Target, a CENP-V/GFA domain-containing protein from Pseudomonadota: MLPLPLFGGCACGAVRYRVDAEPEETGYCHCRICQKSNAAPAVPWAVIPLTGFAYVAGELGLWRSSEDGERRFCVKCGTPMEFRVRDGETVGLNIVTLDQPELIEPQCHVWCSAQLAWFDTADDLPRRAEG

Starting antibody Fv: VH: DVQLQESGPSLVKPSQTLSLTCSVTGDSEKSFLWSWIRKFPGNRLEYMGFVNSNGKTYYNPSLKSRISITRDTSKNQYYLDLNSVTTEDTATYYCANNDAEYWGQGTLVTVSA VL: DIVLTQSPATLSVTPGNSVSLSCRASQSVYLNLHWYQQKSHESPRLLIKYAQFRASGIPSRFSGSGSGTDFTLSINSVETEDFGMYFCQQLQSWPYTFGGGTKLEIK

This is the structural model for those sequences.
């Protein structure tokens, strides 16, 4: 059981948030937009109910990455913070923006059909070709 | 803005239960933590506990399970019960909201025979 | 528990001068530190949240800095209404804890 609430933020400290609910799901995303938006081969994420998530300091930039998808980032340092579906009830939080990222471990891999051939992980986690 | 106000007895005898009420008014839709904090003589502050928006409670281990915090959302109130009090529980008791952003006025509770 | 040590215990200052108050944590609290002011017969008032953000309505002469274990509250050009107690509080790890306070008084 996580020691809630948990806190996190961007690399420069200008954006802060709190997490007040257990994640519903965690994993690595290998899809191309996660790769590009985070400049990384995969992104560890946690799905958090919006009733248990709030930005508590700073202002976010917003990018509408698809018809109903939104991605928020720090306007000062560019740290990509999260993905959500507009009008959805959850947020996909980038785990590594937590102050203690070791407390939430990814439990699966999704979009492995887009996984880069030179990137792999040493785990036995479930893998899905798509989300 | 959120406003908080403590109510309850100012004098409690040792071994009794101290019971306080916090009434919350104003913009309660932004509330996510409901806390009790006390200040002892000599300017020492203690964060006693809180209940979060999911109803989970966190209690300071120093209170040795003597504490209970509950909410009544229909009345916009939350409560402190502190069992088996001693003179060492004499303090000013504050209710507080959201990371202690908003504080009540405080109520002095004296524990004396 | 995370121990917060505030120094100095008492700080005497002539109005118009600037001061810095220190809070040191026994282990890292990252940016999860708040500063409060408490004047005689009043409730604590949140001044600075998350190490560096002024709370609503707080004058710009108050600022916070630091991360990890060392934190500073700065007051530029102290005014007479600023005298009172100042507390830091960590919210990194339950139970949340307060420092012992710094008393700011007129010199």
């Amino acid at each position: 059981m996580l020691p809630l609430p948990l806190f996190g933020g961007c690399a420069c400290g200008a954006v802060r948030y709190r997490v007040d609910a257990e994640p519903e799901e965690t994993g690595y995303c290998h899809c191309r937009i996660c790769q590009k938006s985070n400049a990384a081969p995969a992104v560890p994420w946690a799905v958090i109910p919006l009733t248990g998530f709030a930005y508590v300091a700073g202002e976010l930039g917003l990018w509408r990455s698809s018809e109903d998808g939104e991605r928020r980032f720090c306007v000062k340092c560019g740290t990509p913070m999260e993905f959500r579906v507009r009008d959805g009830e959850t947020v996909g939080l980038n785990i590594v923006t937590l102050d203690q990222p070791e407390l939430i471990e990814p439990q699966c891999h999704v979009w492995c059909s887009a996984q880069l051939a030179w990137f792999d992980t040493a785990d036995d986690l479930p893998r899905r070709a798509e989300g | 803005d959120v406003q908080l106000q403590e109510s309850g007895p100012s004098l409690v005898k040792p071994s009794q239960t101290l019971s306080l009420t916090c009434s919350v008014t104003g913009d309660s839709e932004k509330s996510f933590l409901w806390s009790w904090i006390r200040k002892f003589p000599g300017n020492r502050l203690e964060y006693m506990g809180f209940v979060n928006s999911n109803g989970k409670t966190y209690y300071n281990p120093s209170l040795k399970s003597r504490i209970s915090i509950t909410r009544d959302t229909s009345k916009n109130q939350y409560y402190l019960d502190l069992n088996s009090v001693t003179t060492e529980d004499t303090a000013t008791y504050y209710c507080a909201n959201n990371d202690a952003e908003y504080w009540g006025q405080g109520t002095l509770v004296t524990v004396s025979a | 528990d995370i121990v917060l040590t505030q120094s100095p215990a008492t700080l005497s200052v002539t109005p118009g001068n600037s001061v810095s108050l220190s809070c040191r944590a026994s282990q890292s609290v990252y940016l999860n530190l708040h500063w409060y002011q408490q004047k005689s017969h009043e409730s604590p008032r949140l001044l600075i949240k998350y190490a560096q953000f002024r709370a609503s309505g707080i004058p710009s002469r108050f600022s916070g800095s630091g991360s990890g274990t060392d934190f500073t509250l700065s007051i530029n050009s102290v005014e007479t209404e600023d005298f009172g107690m100042y507390f830091c509080q960590q919210l990194q790890s339950w139970p949340y804890t307060f420092g012992g306070g710094t008393k700011l008084e007129i010199k």

The site spans target strand residues Phe7, Arg16, Arg18, Val56 and Ala57, with neighbouring loops that include Leu4, Pro5, Cys12 to Ala14, Asp20, Asp99 and Gln100. Numbering runs sequentially along each chain. All structures are modelled, and all binding effects are predicted from them rather than measured. Each trial starts from, and is compared with, the working design, the best so far.

## Trial 1

Problem: What does light-chain Tyr30Phe/Ala55Gly do in CDR-L1 and CDR-L2?

Solution: It is predicted to strengthen binding, and both replacements enter the working design. Phe30 rests against target Asp99 and Gln100 as tyrosine did, so the hydroxyl seems dispensable. Position 55 has no lasting contact either way. Heavy-chain Tyr58 gains packing on target Pro5 and a hydrogen bond to target Asp20, but neither replacement can be credited alone.

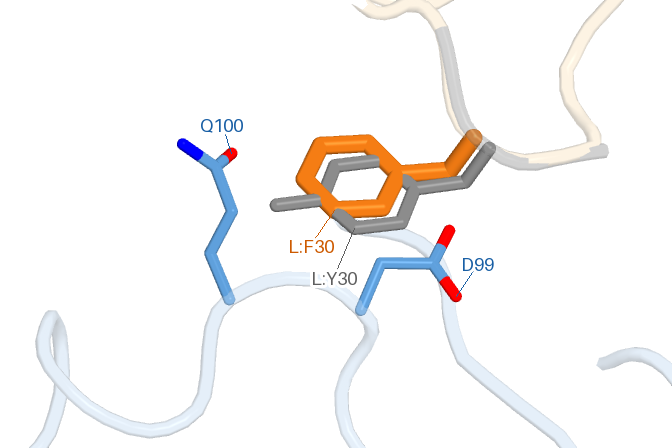
Light-chain Tyr30Phe beside target Asp99 and Gln100, with the old side chain gray, the new one orange and target residues blue. In every panel, a dashed line is a polar contact in that particular model; the text counts only contacts that most of the models share.

## Trial 2

Problem: How does light-chain Leu31Ile/Asn32Lys fare in CDR-L1?

Solution: It is far less likely to bind, by the model, which finds no reliable pose. Leu31 lay against target Arg16, while Asn32 touched target Phe7 and hydrogen-bonded to target Arg16 and Asp99. A long, positive lysine may fit poorly beside that arginine, though isoleucine could contribute.

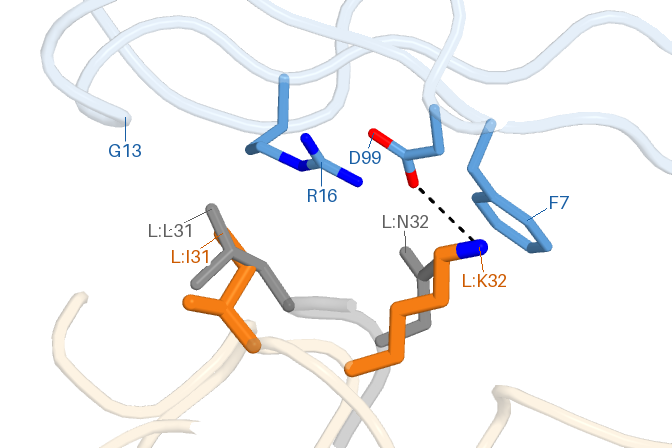
Light-chain Leu31Ile/Asn32Lys with target Phe7, Arg16 and Asp99.

## Trial 3

Problem: What follows from light-chain Tyr50Asp/Phe53Leu in CDR-L2?

Solution: The pair is predicted to weaken binding greatly, and its placement is uncertain. Tyr50 covered target Phe7, Arg16 and Val56, and Phe53 covered target Ala14 and Ala57. A short, charged aspartate probably cannot replace the broad tyrosine ring.

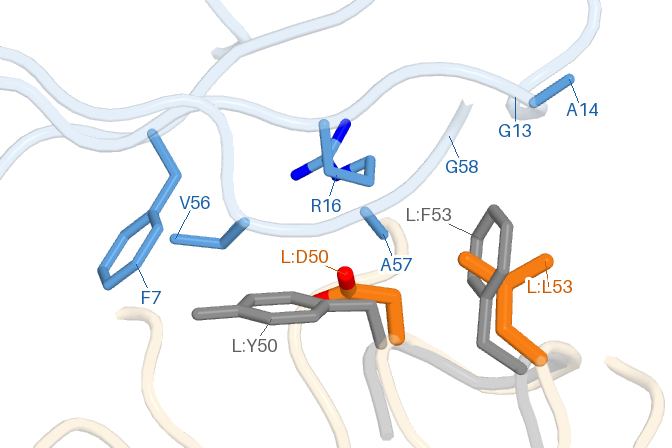
Light-chain Tyr50Asp/Phe53Leu, laid onto the earlier design's pose, with target Phe7, Ala14, Arg16, Val56 and Ala57.

## Trial 4

Problem: What about heavy-chain Phe32Leu with light-chain Tyr96Asn, in CDR-H1 and CDR-L3?

Solution: The variant underperforms in silico. Leu32 keeps the packing on target Arg18 and adds target Ala54. Asn96 loses tyrosine's faint contacts with target Pro5, Phe7 and Arg18, and heavy-chain Tyr58 leaves Pro5. Losing either ring could be responsible.

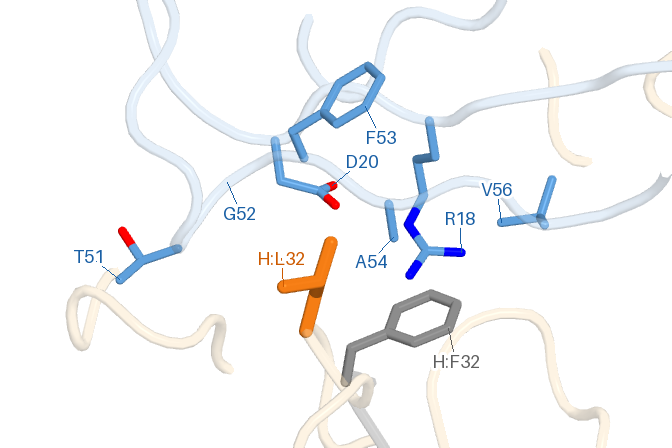
Heavy-chain Phe32Leu with target Arg18 and Ala54.

## Trial 5

Problem: And heavy-chain Phe32Leu with light-chain Phe30Ser?

Solution: This is far inferior by the score. Ser30 hydrogen-bonds to and touches target Asp99 but no longer reaches target Gln100. Leu32 leaves target Arg18, only grazing target Ala54, and heavy-chain Tyr58 loses its bond to target Asp20. The new hydrogen bond apparently cannot offset these losses.

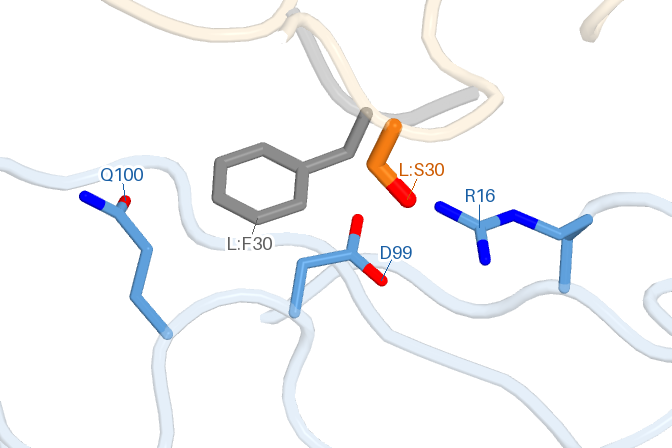
Light-chain Phe30Ser with target Asp99 and Gln100.

## Trial 6

Problem: What is the effect of light-chain Phe53Leu/Tyr96Leu?

Solution: The design is predicted to bind more weakly. Leu53 keeps target Ala14 but loses Ala57, and Leu96 makes no lasting contact. Heavy-chain Asn52 loses its bond to target Asp20, and heavy-chain Tyr58 its packing on target Leu4 and Pro5. A pose survives here, which suggests that Tyr50Asp did much of the harm in trial 3.

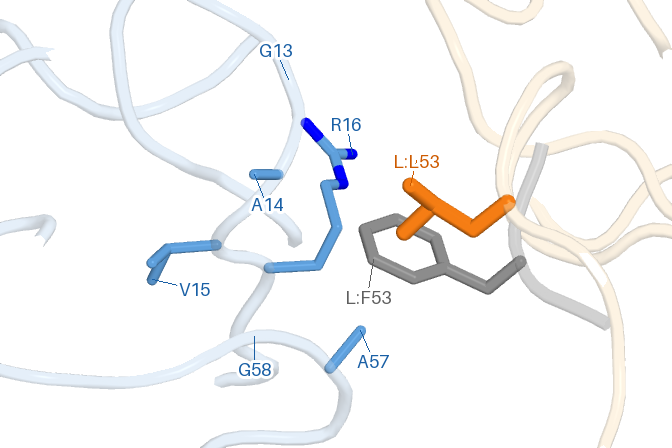
Light-chain Phe53Leu with target Ala14 and Ala57.

## Trial 7

Problem: How does heavy-chain Asp99Asn, in CDR-H3, fare with light-chain Asn32Ser?

Solution: The pair underperforms badly in silico, with no dependable pose. Asparagine lacks the charge for the heavy chain's salt bridge to target Arg18, and serine may be too short to link target Arg16 and Asp99. Their shares cannot be separated.

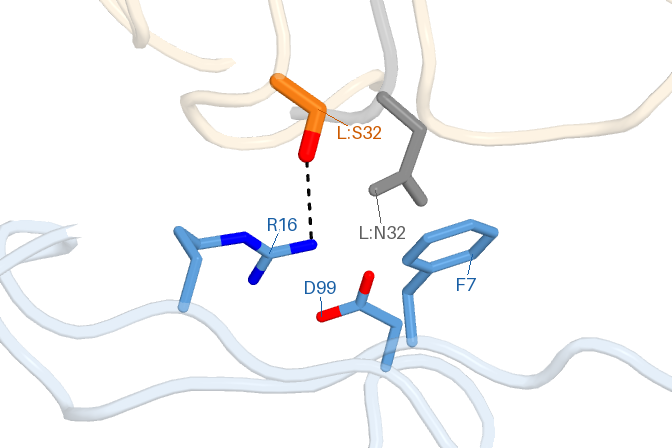
Light-chain Asn32Ser with target Phe7, Arg16 and Asp99.

## Trial 8

Problem: What does heavy-chain Asp99Glu do alone?

Solution: It is predicted to weaken binding. Glutamate keeps the salt bridge to target Arg18 and adds packing on target Phe7. However, heavy-chain Leu33, Asn52 and Tyr58 lose contacts with target Arg18, Asp20 and Leu4, respectively. The extra length may displace the neighbouring loops.

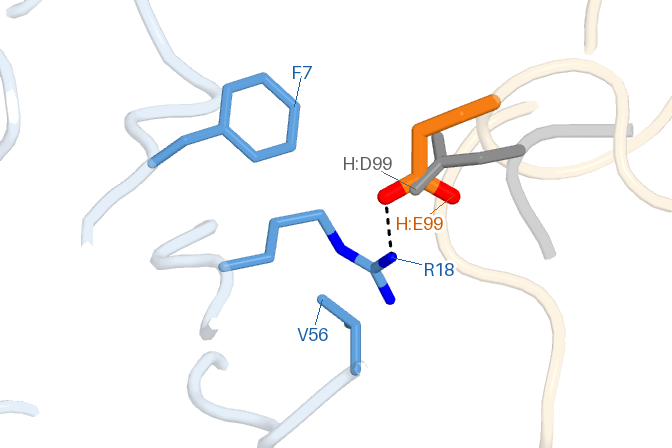
Heavy-chain Asp99Glu with target Phe7 and Arg18.

## Trial 9

Problem: What comes of heavy-chain Lys56Arg, in CDR-H2, with light-chain Phe53Asn?

Solution: The variant is superior by the score and becomes the working design. Arg56 only brushes target Leu4, as lysine did. Asn53 gives up target Ala14, keeps Ala57 and hydrogen-bonds to the target Gly13 backbone. Light-chain Gln52 shifts its backbone bond from Gly13 to target Cys12 and packs on Gly13. Amides plausibly suit this loop's exposed backbone, though neither replacement is tested alone.

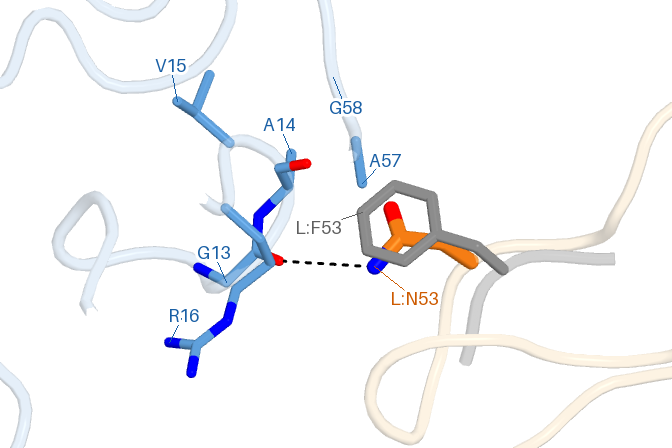
Light-chain Phe53Asn with target Gly13, Ala14 and Ala57.

## Trial 10

Problem: What happens with light-chain Leu31Val/Gln52Asn?

Solution: The design is less likely to bind, by the model. Val31 still meets target Arg16, but Asn52 loses the bond to the target Cys12 backbone and hardly reaches Gly13. The shorter amide is a plausible cause, and new contacts elsewhere, including light-chain Tyr96 bonding to target Arg18, do not compensate.

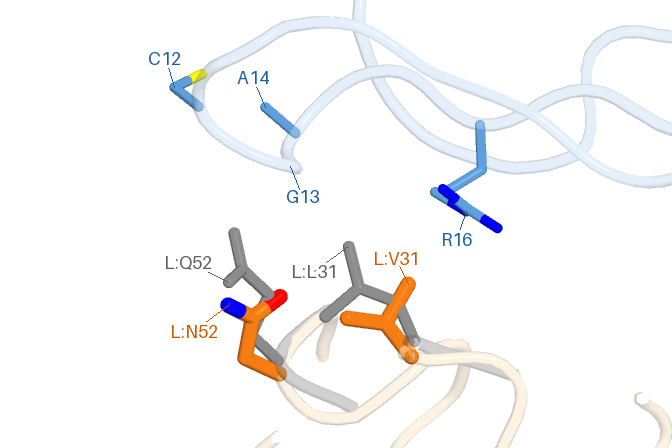
Light-chain Leu31Val/Gln52Asn with target Cys12, Gly13 and Arg16.

## Trial 11

Problem: How does heavy-chain Asn98Asp fare in CDR-H3?

Solution: It is predicted to bind more tightly and joins the working design. Neither side chain holds a target contact, and neighbouring heavy-chain Asp99 loses its salt bridge to target Arg18. The contacts do not explain the gain.

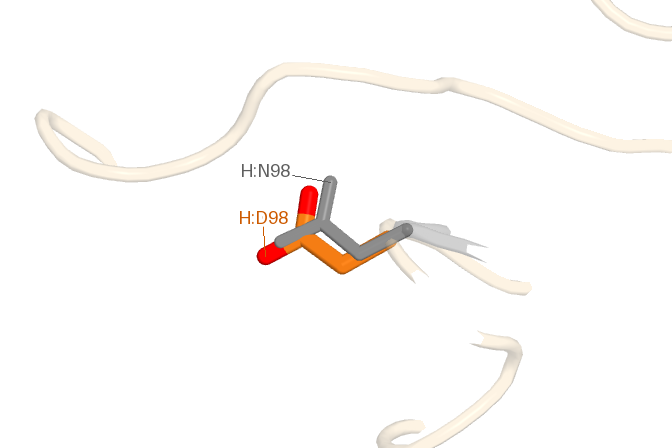
Heavy-chain Asn98Asp, with no target residue close enough to draw.

## Trial 12

Problem: What does light-chain Trp94Gln do in CDR-L3?

Solution: It is inferior by the score. Tryptophan had no lasting target contact, and glutamine only grazes target Leu4. The salt bridge to target Arg18 returns, but heavy-chain Asn54 and Tyr58 lose their bonds to the target Asp20 and Leu4 backbones, and heavy-chain Phe32 trades target Val56 for Asp20. Tryptophan may support the heavy-chain loops indirectly.

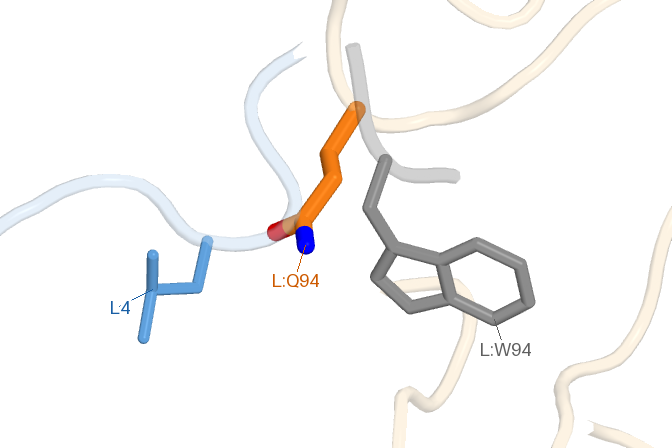
Light-chain Trp94Gln with target Leu4.

## Trial 13

Problem: What about light-chain Gln92Thr in the same loop?

Solution: This is predicted to weaken binding. Glutamine hydrogen-bonded to target Gln100, whereas threonine makes no lasting contact. It is polar too, but probably too short to span the gap.

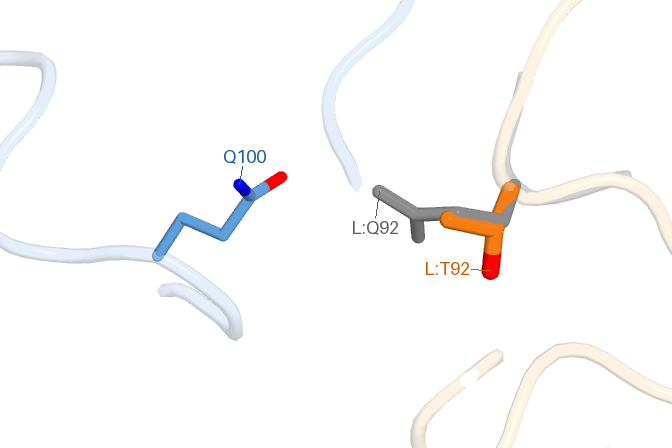
Light-chain Gln92Thr with target Gln100.

## Trial 14

Problem: What is the effect of light-chain Phe30Gly?

Solution: The design is predicted to bind far more weakly. The packing on target Asp99 and Gln100 vanishes, as do the bonds from light-chain Gln92 to target Gln100 and from heavy-chain Tyr58 to target Asp20. Together with the serine variant, this suggests that a ring here steadies the wider interface.

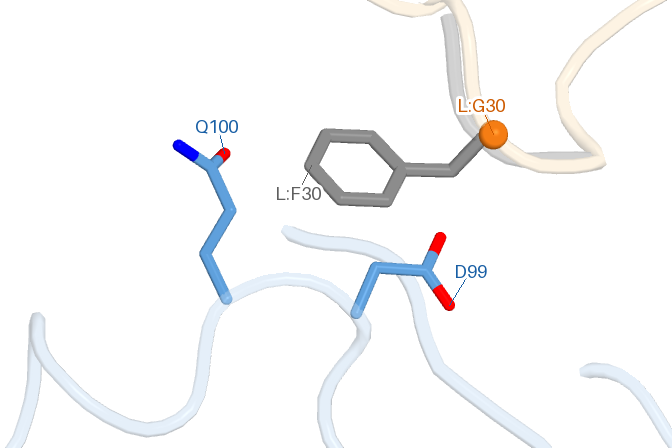
Light-chain Phe30Gly with target Asp99 and Gln100.

## Trial 15

Problem: What happens when heavy-chain Asp99Glu accompanies light-chain Trp94Gln?

Solution: The pair underperforms greatly in silico. Glu99 only brushes target Val56, as aspartate does in the working design, and Gln94 grazes target Leu4 and Pro5. The heavy-chain losses of trial 12 recur, this time without the salt bridge returning. Glutamate appears to add to the cost of removing tryptophan.

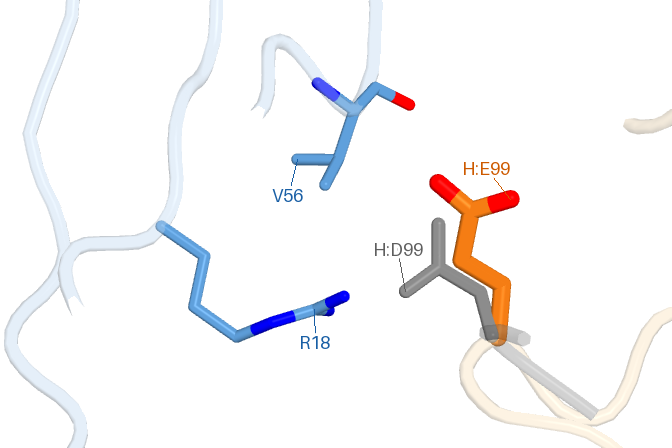
Heavy-chain Asp99Glu with target Arg18 and Val56.

## Trial 16

Problem: How does light-chain Trp94Gln/Tyr96Phe fare?

Solution: It is much less likely to bind, by the model. Phe96 packs on target Pro5, which tyrosine only brushed, and Gln94 grazes target Leu4 and Pro5. Yet heavy-chain Asn54 and Tyr58 both lose bonds to target Asp20. The drop exceeds that for Trp94Gln alone, hinting that the Tyr96 hydroxyl matters.

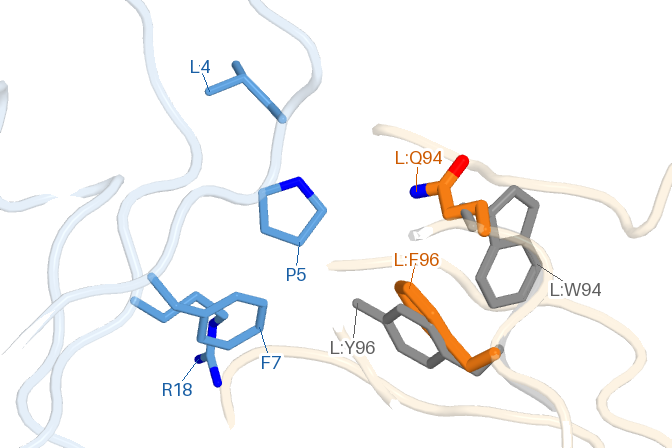
Light-chain Trp94Gln/Tyr96Phe with target Leu4, Pro5, Phe7 and Arg18.

## Trial 17

Problem: What does heavy-chain Leu33Asp do in CDR-H1?

Solution: Predicted binding is about unchanged, so the working design stays. Leucine only grazed target Arg18, while aspartate packs against it and forms a salt bridge. Heavy-chain Asn52 and Asp99 also engage that arginine. The cost of stripping water from charged groups may cancel these gains.

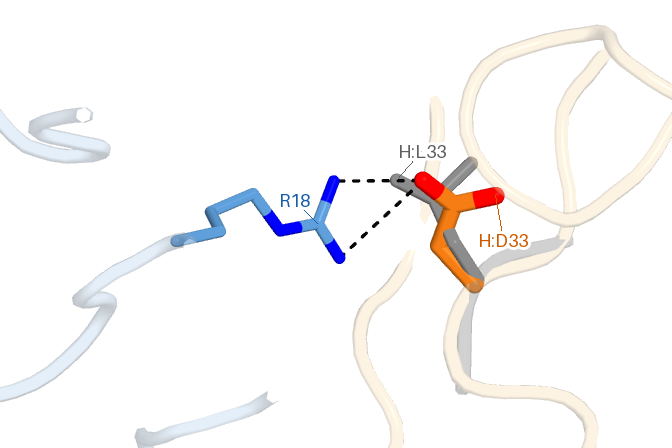
Heavy-chain Leu33Asp with target Arg18.

## The resulting design

The best design carries heavy-chain Lys56Arg/Asn98Asp and light-chain Tyr30Phe/Phe53Asn/Ala55Gly. It is predicted to bind far more tightly than the start, with a confidently modelled interface.

Final sequence: VH: DVQLQESGPSLVKPSQTLSLTCSVTGDSEKSFLWSWIRKFPGNRLEYMGFVNSNGRTYYNPSLKSRISITRDTSKNQYYLDLNSVTTEDTATYYCANDDAEYWGQGTLVTVSA VL: DIVLTQSPATLSVTPGNSVSLSCRASQSVFLNLHWYQQKSHESPRLLIKYAQNRGSGIPSRFSGSGSGTDFTLSINSVETEDFGMYFCQQLQSWPYTFGGGTKLEIK

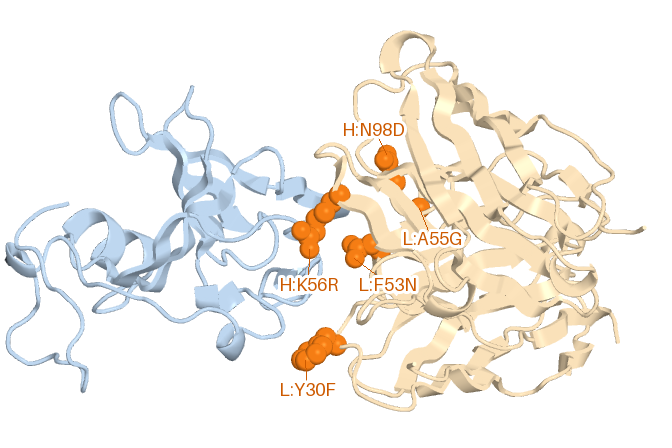
The whole final complex, with the target pale blue, the binder pale orange and side chains that differ from the start as orange spheres.

## What the target wants

The predictions favor a light chain that pairs rings with amides. Phe30 covers target Asp99 and Gln100, and Tyr50 covers target Phe7, Arg16 and Val56, flanked by Leu91 on Phe7 and Leu31 on Arg16. Light-chain Asn32 links target Arg16 and Asp99, while Gln52 and Gln92 have the length to reach the target Cys12 backbone and Gln100. A small amide at light-chain 53 also seems suitable, although its bond to target Gly13 is absent from the final model.

On the heavy chain, they favor the Phe32 ring against target Arg18 and Val56, Tyr58 across target Leu4, Pro5 and Asp20, and the Asn52 and Asn54 amides bonding to Asp20. Aspartate is preferred at heavy-chain 98 and 99, and light-chain Trp94 and Tyr96 appear worth keeping despite little direct contact.

The predictions argue against small residues at light-chain 30, shorter side chains at light-chain 92 and glutamate at heavy-chain 99. From paired replacements, they also caution against altering light-chain Asn32, Tyr50 or Gln52. Extra salt bridges to target Arg18 bring no predicted advantage in themselves.